Target: a response regulator from Gammaproteobacteria.

Target sequence: VLGHHISMRSWPGQGSVFSITLDRAQPMPSSLTQTVAMVNEKGSELQHLRVLCVDNEPDILVGMRDLLERWGCEVKTASDIHGSLKALEGQWIPDVILSDYRLDNGRTGLEVLQQCRLRLGDCFAGVIISADRNPDILDGIQSSGFRFMAKPIKPLKLRALLNSLS

Starting nanobody, numbered sequentially: QVQLVESGGGLVQAGGSLRLSCAASGFTVSRNTMGWYRQAPGKQRELVAAINQDGDTFYADFVKGRFTISRGNAKNTVYLQMNSLSVEDTAVYYCATVVRRRKGAPSDRYWGQGTQVTVSS

Folding the sequences together gives this model.
């Protein structure tokens, strides 16, 4: 495992004259049909992405796990802040933490993400999922460096978000 | 190759002090979150203290006030100063870091081999 660099590469077409690179920020050729295919096809773009899902409703966690695993993600789930932090005790480090905003007992997903950041630094991307559109809450999430996604969760939008974060 | 080598453990009487060191190679300590963990016999490994790239620190409730985490950037080393030790602090202490990989690869946590701290009454 290389600590910092491993210039990855396996992207097709890095090839020649110029590909390069980088003006591609992504599978630009994927844009034409990728919206529909991303929901149903298993591209390897999210393969091995490690996602921690935090939500106090078990059925939501089951649904999220099923969806994310279909896309090739490694998923752990937690129902509260204690479970979230316990998931971080081993070798597994999430790339992305998706948390519902309102959890049990008045606790919030923002608190969960902030506690995770104390332990992991900036090695993960945090996303708050909420039906609440209160501007003060949204500003607090964004000023903390985390992203927001509105409920209901739409698979296509979630996949696009995860791709942009990975 | 990421490596972490701890030193400074040993036997100490209750009330005494020890300073643990963690020499790092393969990455830059000041650009990553560094942590000290401990594992006592029969218990799970637990976070003791952490310091992130901005210098913010975290201390577990059980050690706040007695221990201080710091880093020596010129020596690429992280330290844990442990004062007022008690027998409950007896454990193997591990240095750890999470190293962010390039886009498309997951981050990984790396551990040192550990250094034993034994506090006698």
């Amino acid at each position: 495992v290389l600590g910092h660099h491993i210039s990855m590469r396996s992207w097709p077409g890095q090839g020649s004259v110029f590909s390069i690179t980088l003006d591609r920020a992504q599978p630009m050729p994927s844009s034409l049909t990728q919206t529909v295919a991303m929901v149903n096809e298993k591209g390897s773009e999210l393969q091995h992405l490690r996602v921690l899902c935090v939500d106090n409703e078990p059925d939501i966690l089951v649904g999220m796990r099923d969806l994310l695993e279909r896309w090739g993600c490694e998923v752990k789930t937690a129902s509260d802040i204690h479970g979230s932090l316990k998931a971080l005790e081993g070798q597994w480090i999430p790339d992305v933490i998706l948390s519902d905003y309102r959890l049990d007992n008045g606790r919030t997903g923002l608190e969960v993400l902030q506690q995770c950041r104390l332990r992991l630094g900036d090695c993960f991307a945090g996303v708050i999922i909420s039906a609440d559109r209160n501007p003060d809450i949204l500003d607090g999430i964004q000023s903390s460096g985390f992203r927001f996604m509105a409920k209901p969760i739409k698979p296509l939008k979630l996949r696009a978000l995860l791709n942009s974060l990975s | 190759q990421v490596q972490l080598v701890e030193s400074g453990g040993g036997l100490v009487q209750a009330g005494g002090s020890l300073r643990l060191s963690c020499a790092a190679s393969g990455f830059t300590v000041s650009r990553n979150t560094m942590g000290w963990y401990r594992q006592a016999p029969g218990k799970q490994r637990e976070l003791v203290a952490a310091i992130n790239q901005d210098g913010d620190t975290f201390y577990a409730d059980f050690v706040k006030g007695r221990f201080t985490i710091s880093r020596g950037n010129a020596k690429n080393t992280v330290y844990l100063q442990m004062n007022s030790l008690s027998v409950e602090d007896t454990a193997v202490y591990y240095c750890a870091t999470v190293v962010r990989r390039r886009k498309g690869a997951p981050s990984d946590r790396y551990w040192g081999q550990g250094t034993q701290v034994t506090v006698s009454s």

All structures and binding outcomes below were predicted, and none was measured.

## Variant 1: R109M

The binder's R109, in CDR3, hydrogen-bonded to the backbone of target L88 and G90 and lay against I93. After R109M, predicted affinity was lower, and the starting design was kept. The variant had no reliable pose, probably because methionine cannot replace arginine's hydrogen bonds.

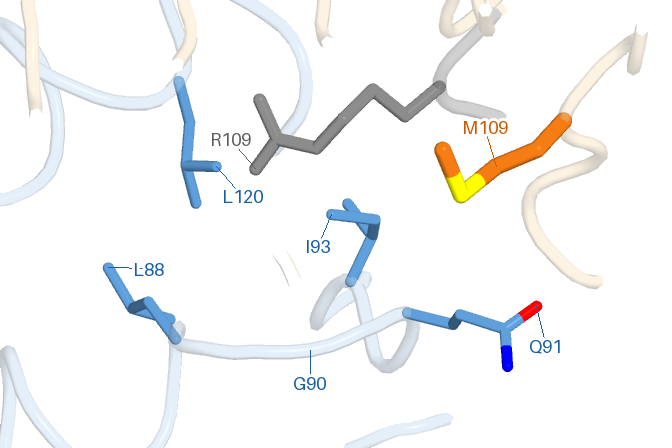
R109M near target L88, G90 and I93, with the old side chain gray, the new one orange and target residues blue. In every panel, a dashed line is a polar contact in that particular model; the description keeps to bonds found in a majority of the models.

## Variant 2: P106S+S107G+Y110Q

In CDR3, P106 rested on target R50, the S107 backbone hydrogen-bonded to that arginine, and Y110 had no stable contact. With these mutations, the modelled binder held the target less firmly, so they were dropped. Its placement was uncertain. Added loop flexibility may have contributed, but no mutation was tested alone.

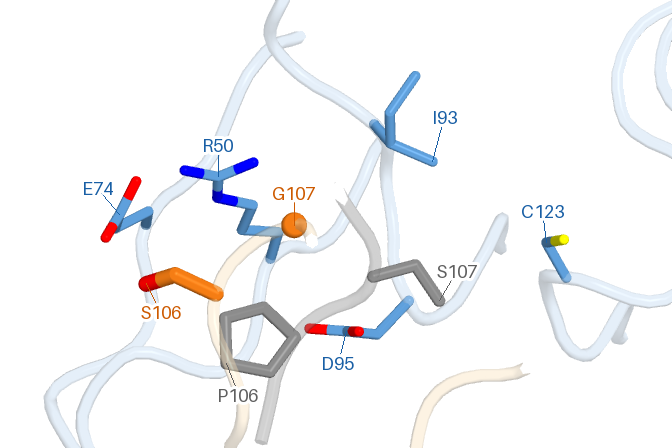
S107G and P106S near target R50 and D95.

## Variant 3: V99I+P106I+Y110L

Of these CDR3 residues, only P106 consistently touched the target, at R50. The set was predicted to be detrimental to binding and was discarded. No dependable pose emerged to show which mutation was responsible.

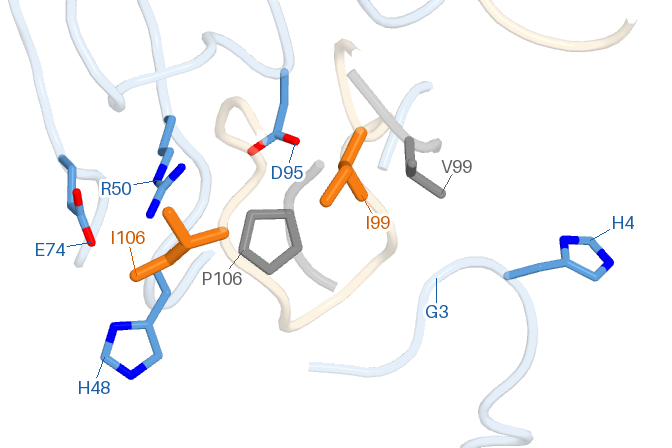
P106I and V99I, overlaid on the earlier pose, near target H48, R50 and D95.

## Variant 4: T57I

T57, in CDR2, had no lasting contact with the target. In the prediction, the T57I variant seemed to bind far more strongly than the starting design, and it became the best design so far. I57 had no lasting contact either, so the contacts did not explain the gain.

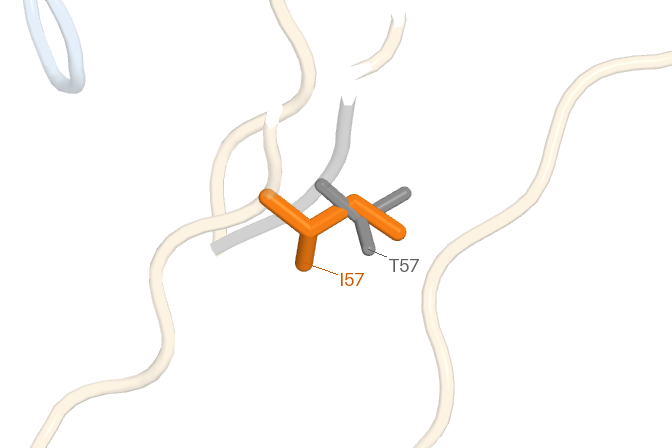
T57I, with no target residue near enough to draw.

## Variant 5: N52E+F58L+R100H

In CDR2, N52 grazed target R117, L118 and G121, and F58 packed against L118 and R119. R100, in CDR3, hydrogen-bonded to the target's D122 backbone. Next to the best design so far, this variant was predicted to bind far worse and was dropped. It lacked a reliable pose. Shorter side chains at 58 and 100, or the new charge at 52, could have been responsible.

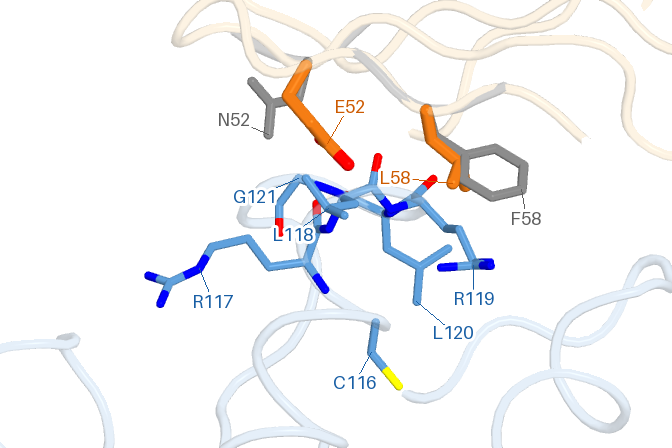
F58L and N52E, overlaid on the earlier pose, near target R117, L118 and R119.

## Variant 6: D56F+V98Y

D56, in CDR2, brushed target L118, while V98, in CDR3, sat against target I93 and C123. After D56F+V98Y, computed affinity was far lower, and neither mutation was kept. The binder could not be placed with confidence. Tyrosine may have crowded the space that valine filled, though D56F could also have contributed.

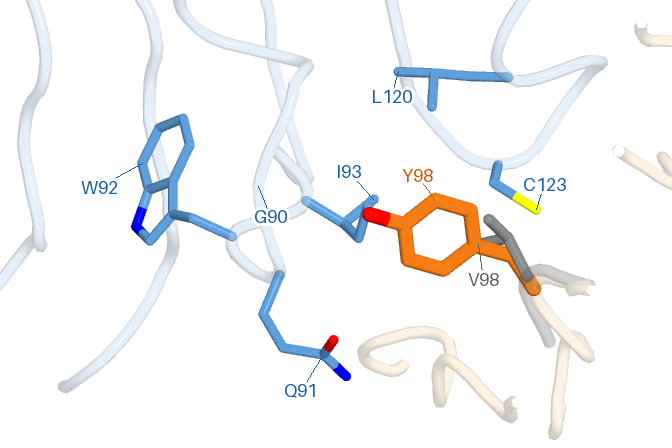
V98Y, overlaid on the earlier pose, near target I93 and C123.

## Variant 7: K103G+A105R+P106G

In the best design so far, CDR3 residues K103 and A105 had no stable contacts, and P106 only grazed target R50. With these mutations, the binder was predicted to hold the target more firmly, and all three were carried forward.

R105 hydrogen-bonded to the backbone of target E45 and Q47 and lay against L49 and D95. G106 brushed target D95, and G103 stayed free. Binder S107 gained packing against target C123, while binder R101 came near the like-charged target R50. Arginine's reach, perhaps aided by a more pliable loop, could explain the gain, but the mutations were not separated here.

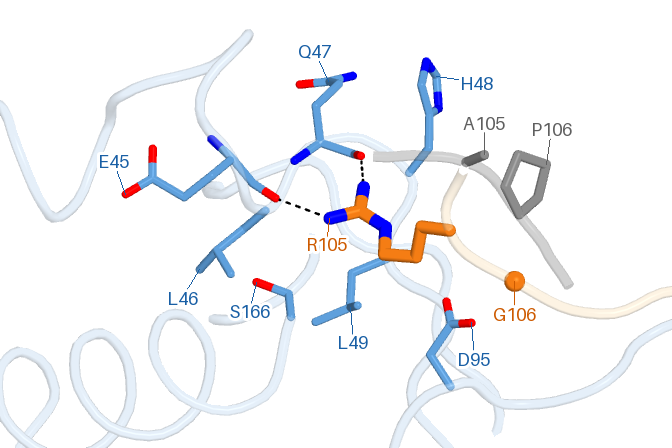
A105R and P106G near target E45, Q47, L49 and D95.

## Variant 8: R109D

R109 still bonded to the backbone of target L88 and G90 and leaned on I93, while its own backbone bonded to target Q91. Applied to this binder, R109D was predicted to be highly detrimental and was discarded. No trustworthy pose remained. Aspartate is short and, like methionine, cannot donate side-chain hydrogen bonds to backbone carbonyls, a likely reason for both losses.

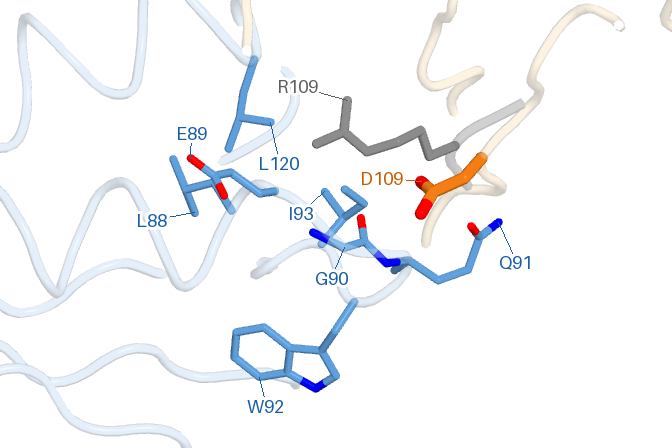
R109D, overlaid on the earlier pose, near target L88, G90, Q91 and I93.

## Variant 9: F58M+G106W

F58, in CDR2, lay against target L118 and R119, while G106, in CDR3, scarcely reached target D95. The modelled variant appeared to bind more strongly than the best design so far and replaced it.

M58 kept the same partners, whereas W106 spread across target L49, D95, V96, A125, L165 and S166. Binder Y37 and R105 gained packing against target E89 and S166, respectively, and the S107 backbone bonded to target R50 again. Binder T33, N52 and Q53 lost their respective contacts with target R119, R117 and G121. Covering a largely hydrophobic patch with the broad indole ring plausibly outweighed those losses, although a contribution from M58 could not be excluded.

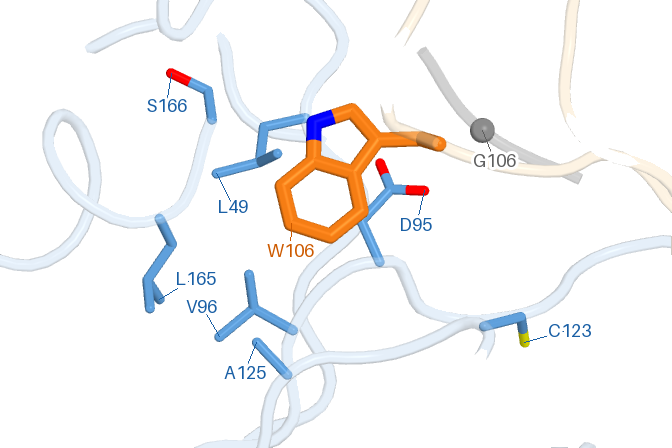
G106W near target L49, V96, A125 and L165.

## Variant 10: R101A+S107N

Both CDR3 residues faced target R50, R101 as a nearby like charge and S107 through a backbone hydrogen bond. Compared with the best design so far, the variant was predicted to bind far worse and was dropped. Its pose was uncertain. Any relief of repulsion was apparently outweighed, perhaps because one of the mutations reshaped the loop.

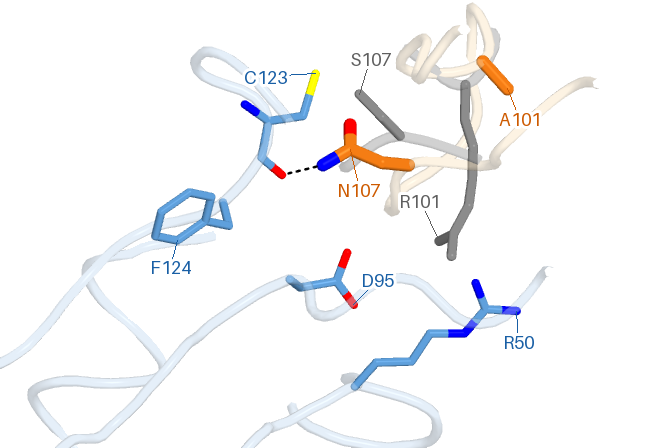
S107N and R101A near target R50, D95 and C123.

## Variant 11: T33I

T33, in CDR1, touched target L120 and hydrogen-bonded to the G121 backbone. After T33I, predicted affinity was about the same, so T33 stayed.

I33 kept the packing but, lacking a hydroxyl, lost the bond. Binder Y37 moved from target E89 to R119, and binder Q44 gained packing and a hydrogen bond with target H82. Binder Q53 lost its bond to target D122, and M58 came off target R119. These gains and losses may have cancelled.

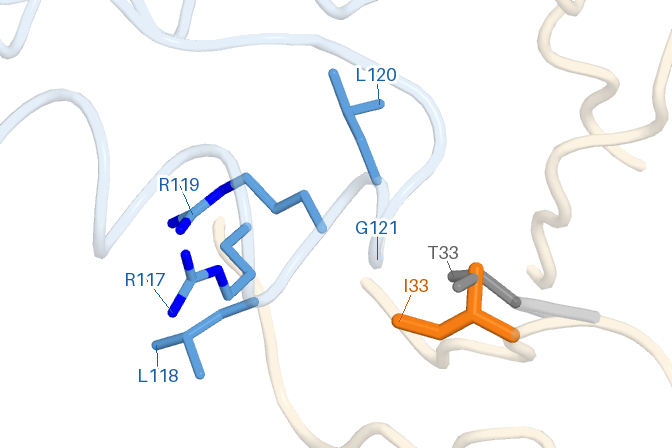
T33I near target L120 and G121.

## Variant 12: R105A

R105, in CDR3, now rested against target S166. With R105A, the modelled binder held the target less firmly, and arginine was retained. A105 still touched S166, but binder W106 lost contact with target V96 and A125. This suggested that arginine helped seat the neighbouring tryptophan.

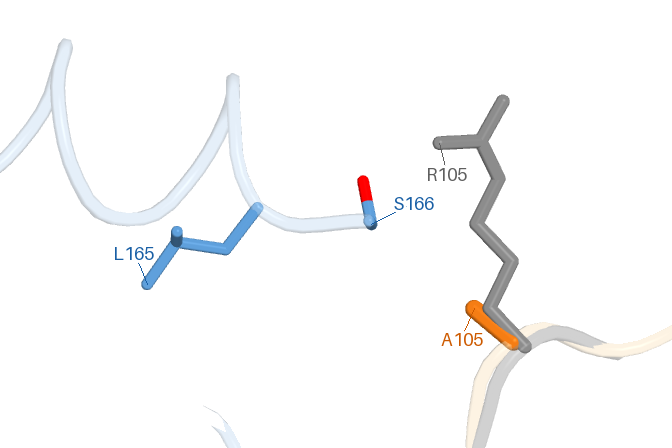
R105A near target L165 and S166.

## Variant 13: S107N+D108S

These CDR3 neighbours both held target R50, S107 by a backbone hydrogen bond and D108 by a salt bridge. The pair of mutations was predicted to harm binding greatly and was discarded. No reliable pose was found. Losing the salt bridge was a plausible cause, but S107N had also appeared in variant 10 and remained a suspect.

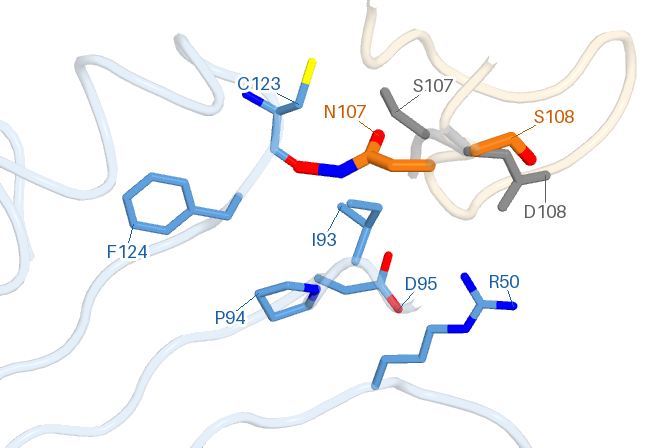
S107N and D108S near target R50, I93 and D95.

## Variant 14: S107H+D108Y+R109G

This CDR3 stretch engaged target R50 through S107 and D108, and target L88, G90, Q91 and I93 through R109. The computed variant seemed to bind far less strongly than the best design so far and was dropped. It had no well-defined placement, probably because the salt bridge and arginine's hydrogen-bond donors were removed together.

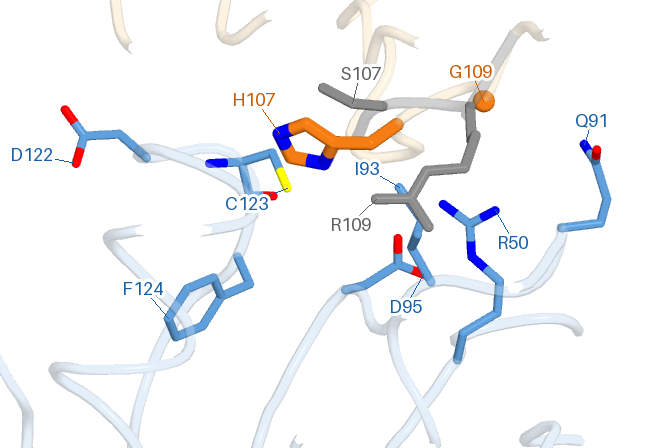
R109G and S107H, overlaid on the earlier pose, near target R50, Q91 and I93.

## Variant 15: Q53S

Q53, in CDR2, hydrogen-bonded to target D122. Next to the best design so far, the Q53S variant was predicted to bind about equally well, and Q53 stayed. The shorter serine made no stable contact, suggesting that the bond had contributed little.

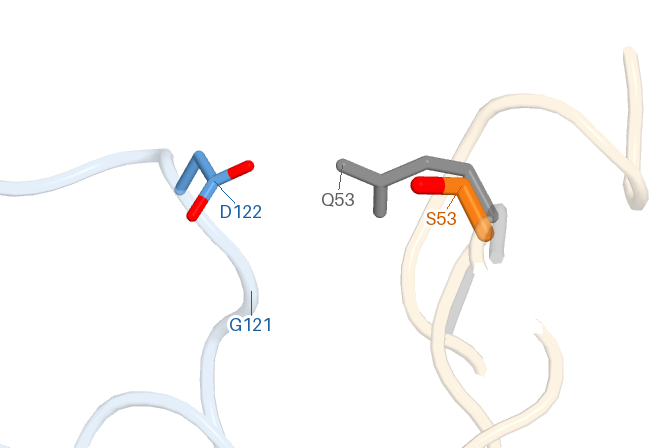
Q53S near target G121 and D122.

## Variant 16: Q53H+R105L

Binder Q53 bonded to target D122, and binder R105 leaned on target S166. After Q53H+R105L, predicted affinity was far lower, and the pair was discarded.

H53 only grazed D122, while L105 still touched S166. Binder W106 lost target A125 and L165, and T33 came off target L120, although binder R100 and S107 gained contacts with target D122 and C123, respectively. As with R105A, replacing arginine may have unsettled the tryptophan, but histidine's share was unknown.

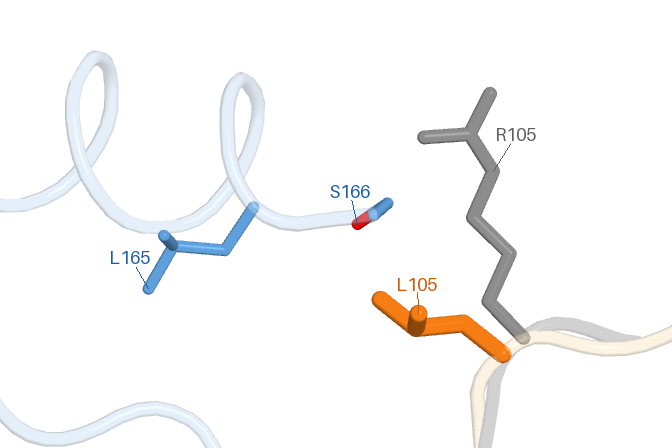
R105L near target L165 and S166.

## Variant 17: A50L+V98W+W106Y

The binder's A50, in CDR2, brushed target L118 and R119. In CDR3, V98 touched target I93 and C123, and W106 covered the patch around target V96. With these mutations, the binder was predicted to hold the target far less firmly, and none was kept. No dependable pose emerged. Crowding at binder positions 50 or 98, or the smaller ring at 106, could each have contributed.

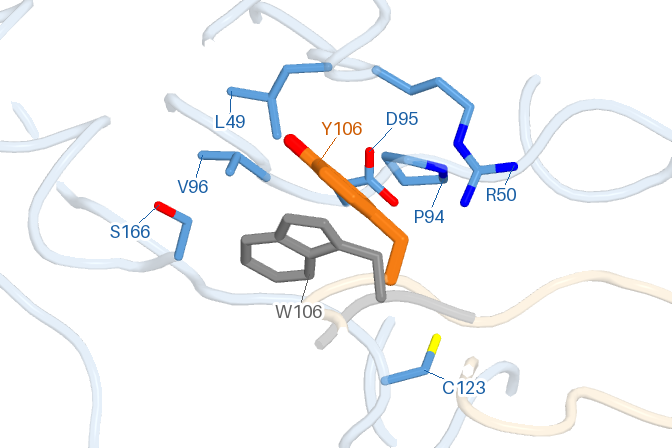
W106Y, overlaid on the earlier pose, near target L49, D95 and V96.

## Best design overall

Variant 9 ranked highest, with predicted binding far better than the start. Relative to the starting sequence, it carried T57I+F58M+K103G+A105R+P106W.

Final sequence: QVQLVESGGGLVQAGGSLRLSCAASGFTVSRNTMGWYRQAPGKQRELVAAINQDGDIMYADFVKGRFTISRGNAKNTVYLQMNSLSVEDTAVYYCATVVRRRGGRWSDRYWGQGTQVTVSS

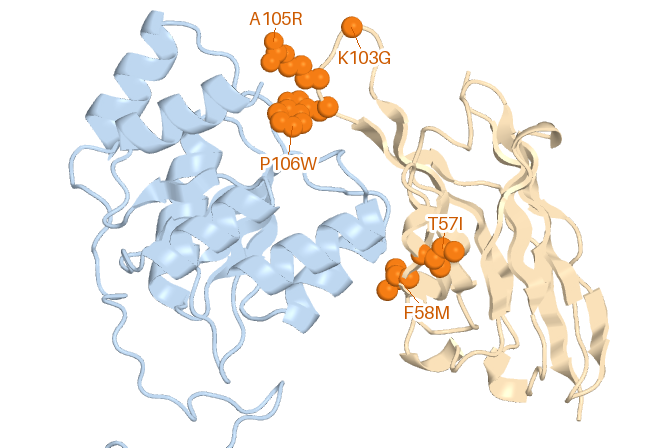
The final complex, with the target pale blue, the binder pale orange and side chains that differ from the start as orange spheres.

## What the predictions favored

CDR3 carried most of the modelled interface. The predictions favored arginine at 109 to donate hydrogen bonds to the target backbone, and arginine at 105, apparently to support W106. Tryptophan at 106 on the hydrophobic patch, compact valine at 98, and serine and aspartate at 107 and 108 facing target R50 were also favored, though only on evidence from combined mutations.

Outside CDR3, isoleucine at 57 helped greatly for no evident reason, and a hydrophobic residue at 58 covered target L118 and R119. Framework residues Y37, L47 and W111 made contacts but were never varied. The hydrogen bonds from T33 and Q53 appeared dispensable.

The predictions argued against replacing R105 or R109. More tentatively, they also disfavored bulky aromatics at 98 and changes to S107 or D108.